User: The target is a DUF1488 domain-containing protein from an unclassified Variovorax.

Target sequence: MSKVEMTGMQASPDGVQFTASTDGAQGLFLVPIDILSDLACSSMDFDDEMIESFTSHANLIAKAVAITVAENGMPAPGERVELPRSGFPNLD

Starting binder: NQISPPAVRALGTPGEKRAAIRRQRRIIREKRAYQQSLLRELLAMRASGRYDPERVEGYIRRVRINLAWLDNTEAKLDAIEAAL

A model of the two together, with the target as the first chain:
């Protein structure tokens, strides 16, 4: 599995958006709120909770990015791609 | 203050599961009441026209997602309880 580096985590109304880099390419992604909630075992009442869920589960999020990129390629410039629930197999 | 249907499933006895479900329902009820109160306030803010509509709509979207998560999670607890 390719190494995935993740930066620029920012809370948004839809979840945590961030930049991921792999194999010399870079793209903008989103972890949706419901996935962050499942990972943290709580609703995401505040921005800080979303960031904490992201950072606490960064390894799982990186795996989901790698899966998404392998299947669909990096997001195009200006595009933000939401990580699919299928990238998190242990949640279902 | 955690809400985890999988953690409930992992408990060893029906009595432990029932106690955990009661505890988690209480947390869900409290969080739902908070989110519902916030939604009422945000809807009033939207109706007033006095606030940035893009920001207000974003907060409304997040609250609705949180309410849905709470409802879906409670449904999972209900299913565990029904199977006891």
């Amino acid at each position: 599995m390719s190494k995935v580096e993740m930066t620029g985590m920012q809370a948004s109304p839809d979840g945590v958006q961030f930049t991921a880099s792999t194999d010399g390419a870079q793209g903008l992604f989103l972890v949706p709120i419901d996935i962050l909630s499942d990972l943290a075992c709580s609703s995401m009442d505040f921005d800080d909770e979303m960031i904490e869920s992201f950072t606490s589960h960064a390894n799982l999020i990186a795996k989901a990015v790698a899966i998404t990129v392998a299947e669909n390629g990096m997001p195009a410039p200006g595009e933000r791609v939401e990580l699919p629930r299928s990238g998190f197999p242990n949640l279902d | 203050n955690q809400i985890s249907p999988p953690a409930v499933r992992a408990l060893g006895t029906p009595g432990e599961k029932r106690a955990a479900i009661r505890r988690q329902r209480r947390i869900i009820r409290e969080k739902r009441a908070y989110q519902q109160s916030l939604l009422r306030e945000l809807l009033a803010m939207r109706a007033s026209g006095r606030y940035d509509p893009e920001r207000v709509e974003g907060y409304i979207r997040r609250v609705r997602i949180n309410l849905a998560w709470l409802d879906n999670t409670e449904a999972k607890l209900d299913a565990i309880e029904a199977a006891l």

Model: All structures and outcomes here are computational predictions for the interface, not measurements.

User: The first trial is Pro6→Lys, in the binder's first helix, where proline has no consistent target contact. What happens?

Model: Computed binding goes up, making this the current lead. Lys6 hydrogen-bonds to the backbone of target Asn90, probably because its long side chain offers a donor that proline lacks.

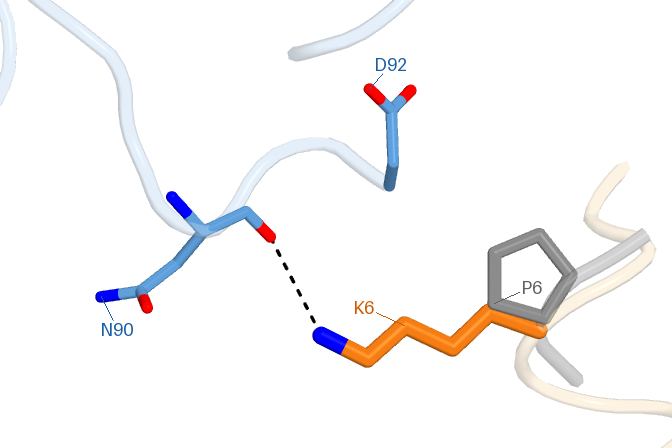
Pro6→Lys near target Asn90 and Asp92, with the old side chain gray, the new one orange and target residues blue. The close-ups each come from a single predicted structure, whose polar contacts are dashed; only those that persist from model to model count as bonds in the text.

User: What about Lys6→Tyr/Leu70→Met? Lys6 has that backbone bond, and Leu70, in the third helix, rests against target Ser43.

Model: The pair is predicted to impair binding severely, so the current lead stays. Tyr6 only grazes Asn90, and Met70 has no lasting contact. Either loss could be responsible.

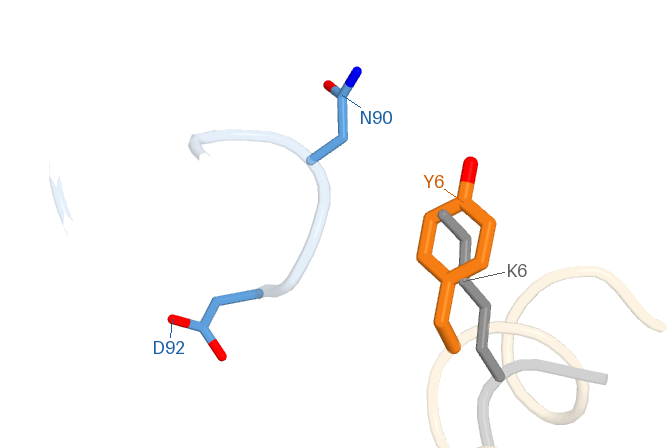
Lys6→Tyr near target Asn90 and Asp92.

User: Next is Gln2→Leu/Lys6→His. Gln2, in the binder's opening loop, lies against target Cys41 and hydrogen-bonds to the Ala40 backbone, while Lys6 reaches Asn90.

Model: Computed binding drops sharply, and both swaps are discarded. Leu2 still touches Cys41, and binder His6 and Lys76 gain hydrogen bonds to target Asp92. However, the bonds to Ala40 and Asn90 vanish, as does the backbone pairing of binder Ile3 with Cys41, suggesting a loosened N-terminal anchor.

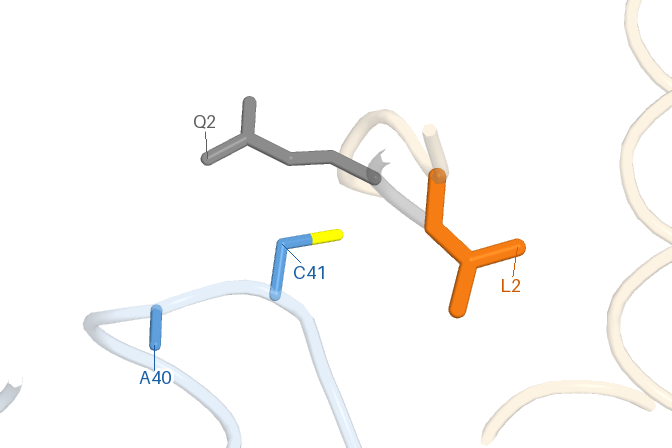
Gln2→Leu beside target Ala40 and Cys41.

User: And Gln2→Met/Ile65→Thr? Gln2 contacts Ala40 and Cys41, and Ile65, in the third helix, leans on target Ile33.

Model: This is predicted to destabilize the complex greatly, leaving the current lead in place. No reliable binding arrangement emerges. Losing glutamine's amide or shrinking a hydrophobic contact could each contribute.

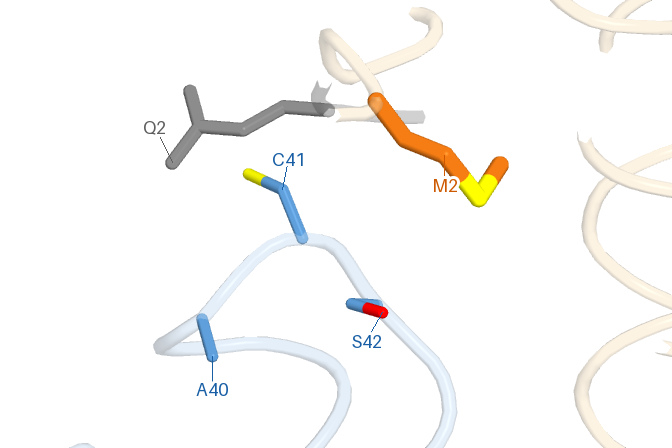
Gln2→Met overlaid on the earlier pose, near target Ala40, Cys41 and Ser42.

User: How about Ile65→Leu/Leu70→Gln, where the old residues touch target Ile33 and Ser43, respectively?

Model: Computed binding falls steeply, so neither is kept. Both new residues retain those partners, yet binder Ile3 and Ser4 lose target Cys41, and binder Tyr34 loses Asp45. The local contacts don't explain these distant losses.

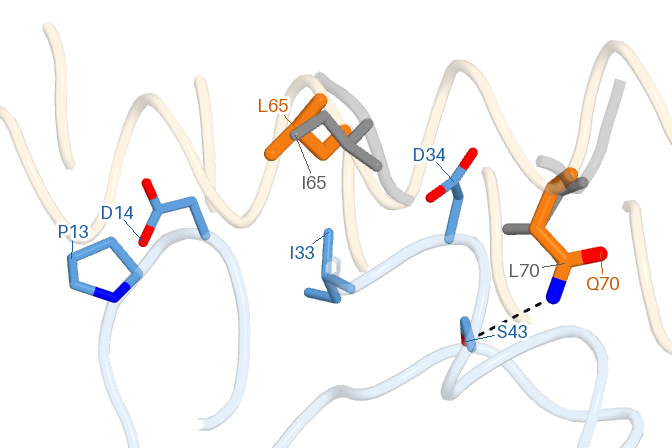
Ile65→Leu/Leu70→Gln with target Pro13, Asp14, Ile33, Asp34 and Ser43.

User: What does Asn66→Asp do? This third-helix asparagine sits against target Ser43 and hydrogen-bonds to the Met44 backbone.

Model: It is predicted to diminish binding and is set aside. The binder adopts a different pose, with no persistent contact from Asp66. Aspartate has a similar shape, but lacks the amide donor and brings negative charge toward an acidic surface, which likely explains the decline.

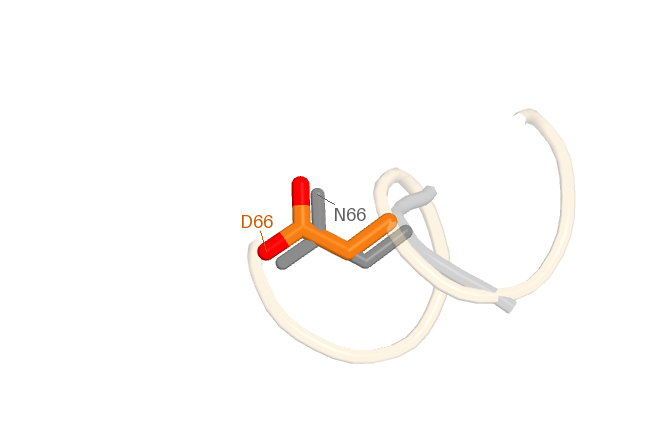
Asn66→Asp, with the old binder overlaid on the new pose and no target residue close enough to draw.

User: Consider Arg62→Tyr, also in the third helix. Arg62 forms a salt bridge with target Asp47 and presses against Ile33 and Met50.

Model: Computed binding goes far down, and arginine stays. The variant has no trustworthy pose. Arginine probably suits this spot because it combines a long, partly nonpolar stalk with a positive tip, which tyrosine cannot reproduce.

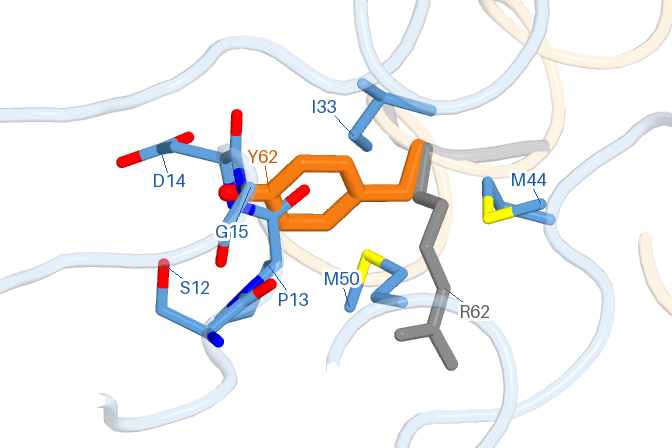
Arg62→Tyr overlaid on the earlier pose, near target Pro13, Asp14, Ile33, Met44 and Met50.

User: And Gly58→Trp? This third-helix glycine just brushes target Pro13.

Model: Computed binding is essentially unchanged, so the current lead stands. Trp58 lies against target Ser12 and Pro13, while binder Arg62 trades its Ile33 contact for Phe46. There seems to be room for bulk here, but no net benefit.

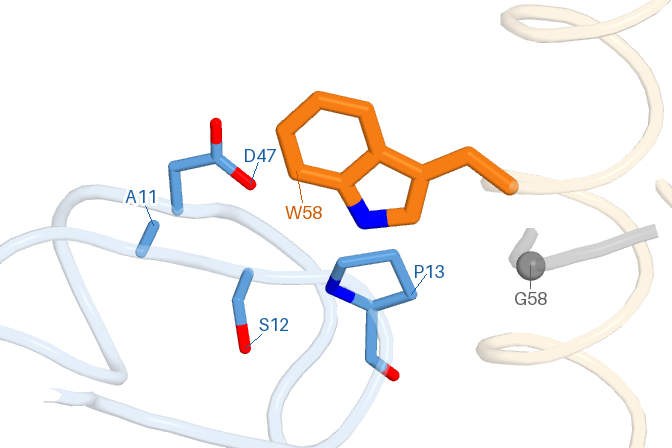
Gly58→Trp near target Ala11, Ser12, Pro13 and Asp47.

User: Now Tyr34→Arg/Ile65→Phe. The binder's Tyr34, in the second helix, covers target Asp45 and Phe46, while Ile65 meets Ile33.

Model: Together they are predicted to improve binding, and this becomes the current lead. Arg34 hardly reaches Asp45, but Phe65 spans target Ile33 and Asp34. Binder Lys31 also gains a hydrogen bond to Ser43, and Arg62 a contact with Pro13. The broader ring at 65 may help, though neither swap is tested alone.

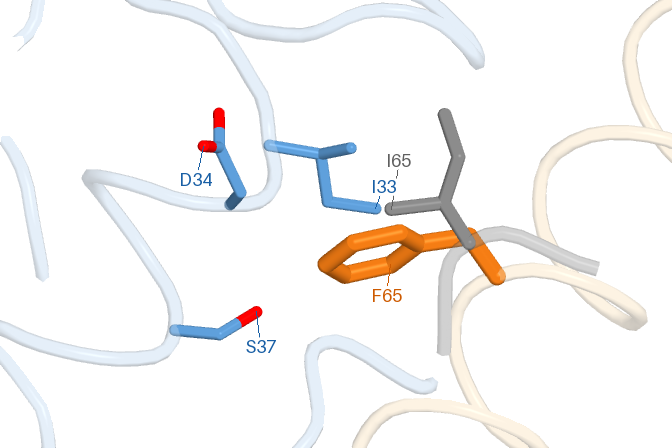
Ile65→Phe beside target Ile33, Asp34 and Ser37.

User: What about Arg34→Phe/Gln35→Asn? Arg34 skims target Asp45, and neighboring Gln35 hydrogen-bonds to it.

Model: The combination is predicted to stabilize the complex, and both swaps join the current lead. Phe34 restores aromatic packing against Asp45 and Phe46, the shorter Asn35 keeps the hydrogen bond, and binder Arg62 adds one to the Asp45 backbone. A snugger fit around this target loop is plausible, with the credit unresolved.

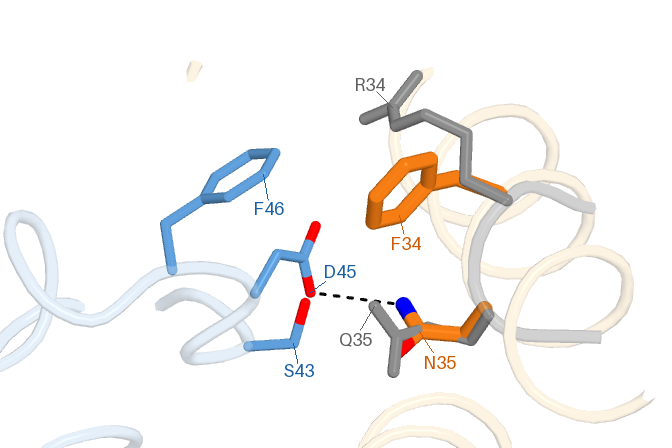
Arg34→Phe/Gln35→Asn beside target Ser43, Asp45 and Phe46.

User: Next comes Lys31→Arg/Asn66→Asp. Lys31, in the second helix, hydrogen-bonds to target Ser42 and Ser43 and forms a salt bridge with Asp45. Asn66 holds Ser43 and Met44.

Model: Computed binding plunges, and the pair is dropped. No dependable pose is found. Asp66 was already unfavorable alone, so this doesn't establish whether position 31 tolerates arginine.

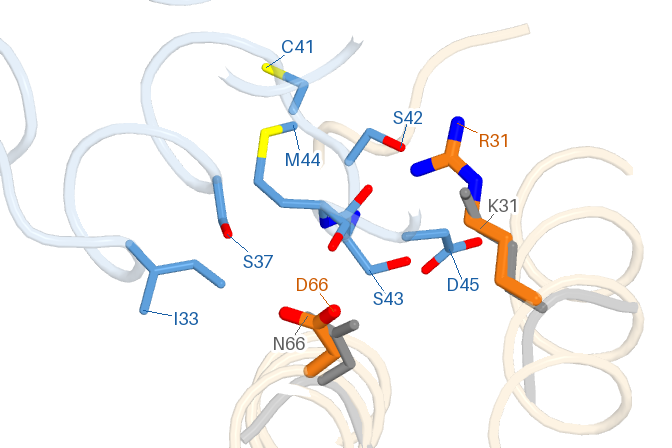
Lys31→Arg/Asn66→Asp overlaid on the earlier pose, near target Ser42, Ser43, Met44 and Asp45.

User: How does Phe65→Val/Asn66→Leu fare? Phe65 covers target Ile33 and Asp34, and Asn66 contacts Ser43 and the Met44 backbone.

Model: It is predicted to diminish binding greatly, so the current lead holds. Val65 merely grazes target Cys41, and Leu66 finds no regular partner. Binder Lys31 loses its bond to Ser42, Arg62 its bond to the Asp45 backbone, and Leu70 its Ser43 contact. Removing both ring and amide probably unseats the third helix.

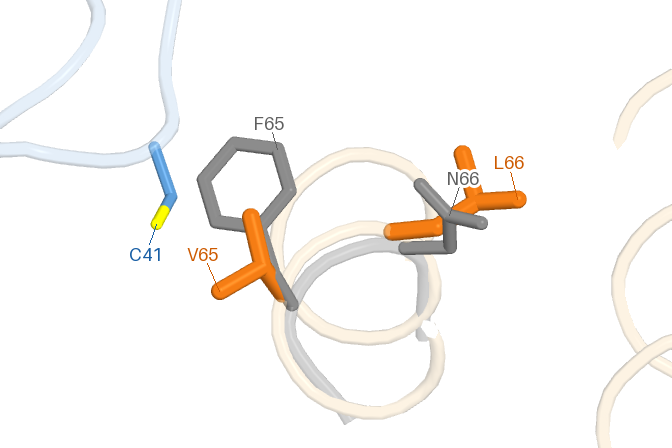
Phe65→Val/Asn66→Leu near target Cys41, with the old binder overlaid on the new pose.

User: And Arg62→Met/Phe65→Ile? Arg62 touches target Pro13 and Ile33, bonds to the Asp45 backbone and pairs with Asp47. Phe65 lies on Ile33 and Asp34.

Model: A large fall in computed binding rules this pair out. The pose changes, leaving Met62 without a stable contact and Ile65 scarcely touching target Cys41. Earlier leads accommodated Ile65, so losing arginine's charge and hydrogen bonding is the likelier cause.

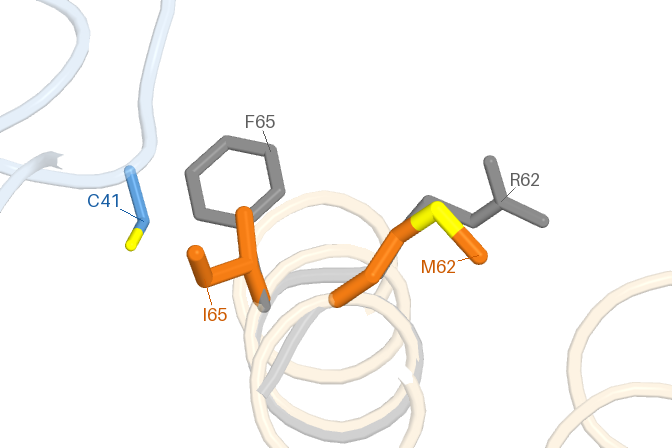
Arg62→Met/Phe65→Ile near target Cys41, with the old binder overlaid on the new pose.

User: What about Arg62→Glu/Leu70→Arg? Arg62 has those same partners, including target Asp47, and Leu70 rests on Ser43.

Model: These swaps are predicted to destabilize the complex severely and aren't carried forward. The pose cannot be assigned with confidence. Glu62 would likely repel Asp47, though Arg70 may contribute too.

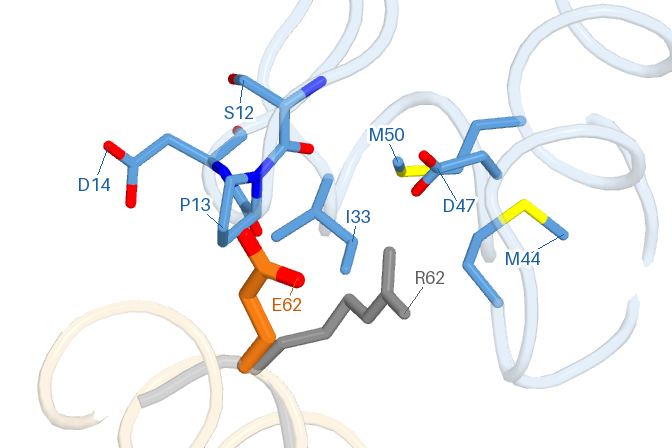
Arg62→Glu overlaid on the earlier pose, near target Pro13, Asp14, Ile33 and Asp47.

User: Then there is Arg61→Glu. This third-helix arginine forms a salt bridge with target Asp14.

Model: Computed binding goes down, so Arg61 remains. Glu61 makes no sustained contact, presumably because reversing the charge turns attraction to Asp14 into repulsion.

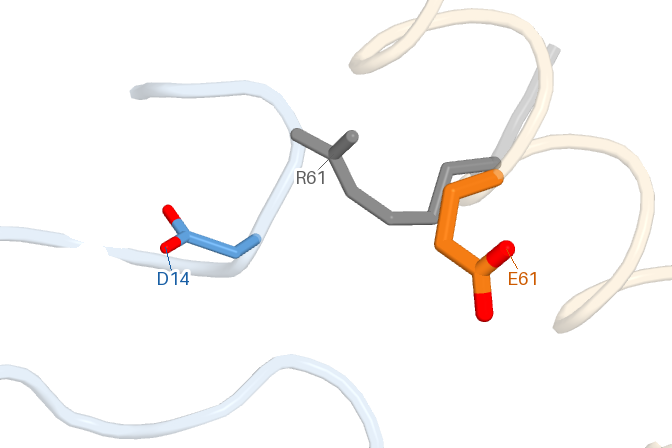
Arg61→Glu near target Asp14.

User: What happens with Asn66→Val, replacing the residue that touches target Ser43 and bonds to the Met44 backbone?

Model: It is predicted to impair binding heavily, and the current lead is retained. No credible pose results. Like aspartate and leucine, valine has no side-chain hydrogen-bond donor, which suggests that the amide matters here.

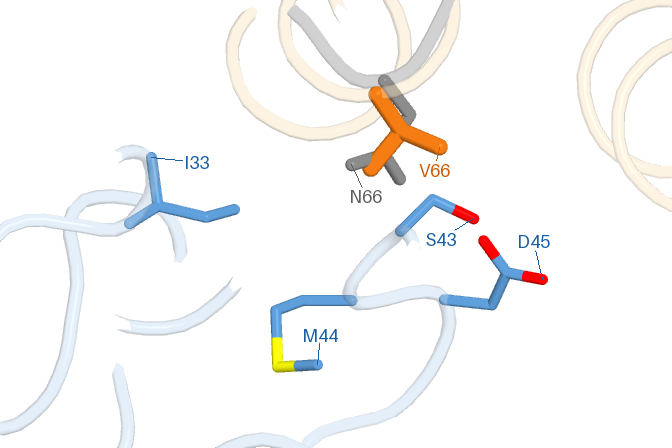
Asn66→Val overlaid on the earlier pose, near target Ile33, Ser43, Met44 and Asp45.

User: Which design is best overall?

Model: The one carrying Pro6→Lys/Tyr34→Phe/Gln35→Asn/Ile65→Phe relative to the start. Its computed binding is far better, and its interface is confidently predicted.

Final binder: NQISPKAVRALGTPGEKRAAIRRQRRIIREKRAFNQSLLRELLAMRASGRYDPERVEGYIRRVRFNLAWLDNTEAKLDAIEAAL

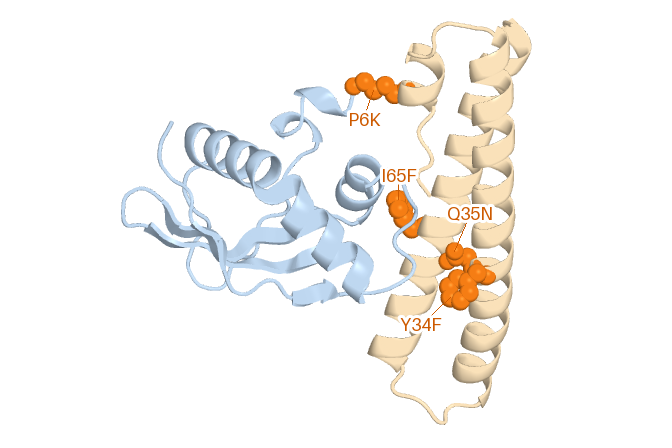
The final complex, with the target pale blue, the binder pale orange and side chains that differ from the start as orange spheres.

User: What does this target want from a binder?

Model: The predictions favor positive charges and hydrogen-bond donors facing its acidic surface. Single swaps support binder Arg61 at target Asp14, Arg62 at Asp47 and Asn66 at the Met44 backbone. Binder Lys31 and Asn35 add polar contacts along the target's Ser42–Asp45 loop.

Aromatic packing is favored too, though the evidence comes from paired swaps: binder Phe34 against target Asp45 and Phe46, and Phe65 against Ile33 and Asp34. Binder Trp69, never varied, covers Ser37 and Cys41–Ser43 and hydrogen-bonds to Asp38. Leu70 rests on Ser43, and binder residues 2–4 hold Cys41. Lys6 is favored over proline, although its Asn90 bond is not among the final contacts.

The predictions argue against acidic residues at binder positions 61, 62 and 66, and against giving up Arg62 or the Asn66 amide. Extra bulk at 58 brings no computed gain.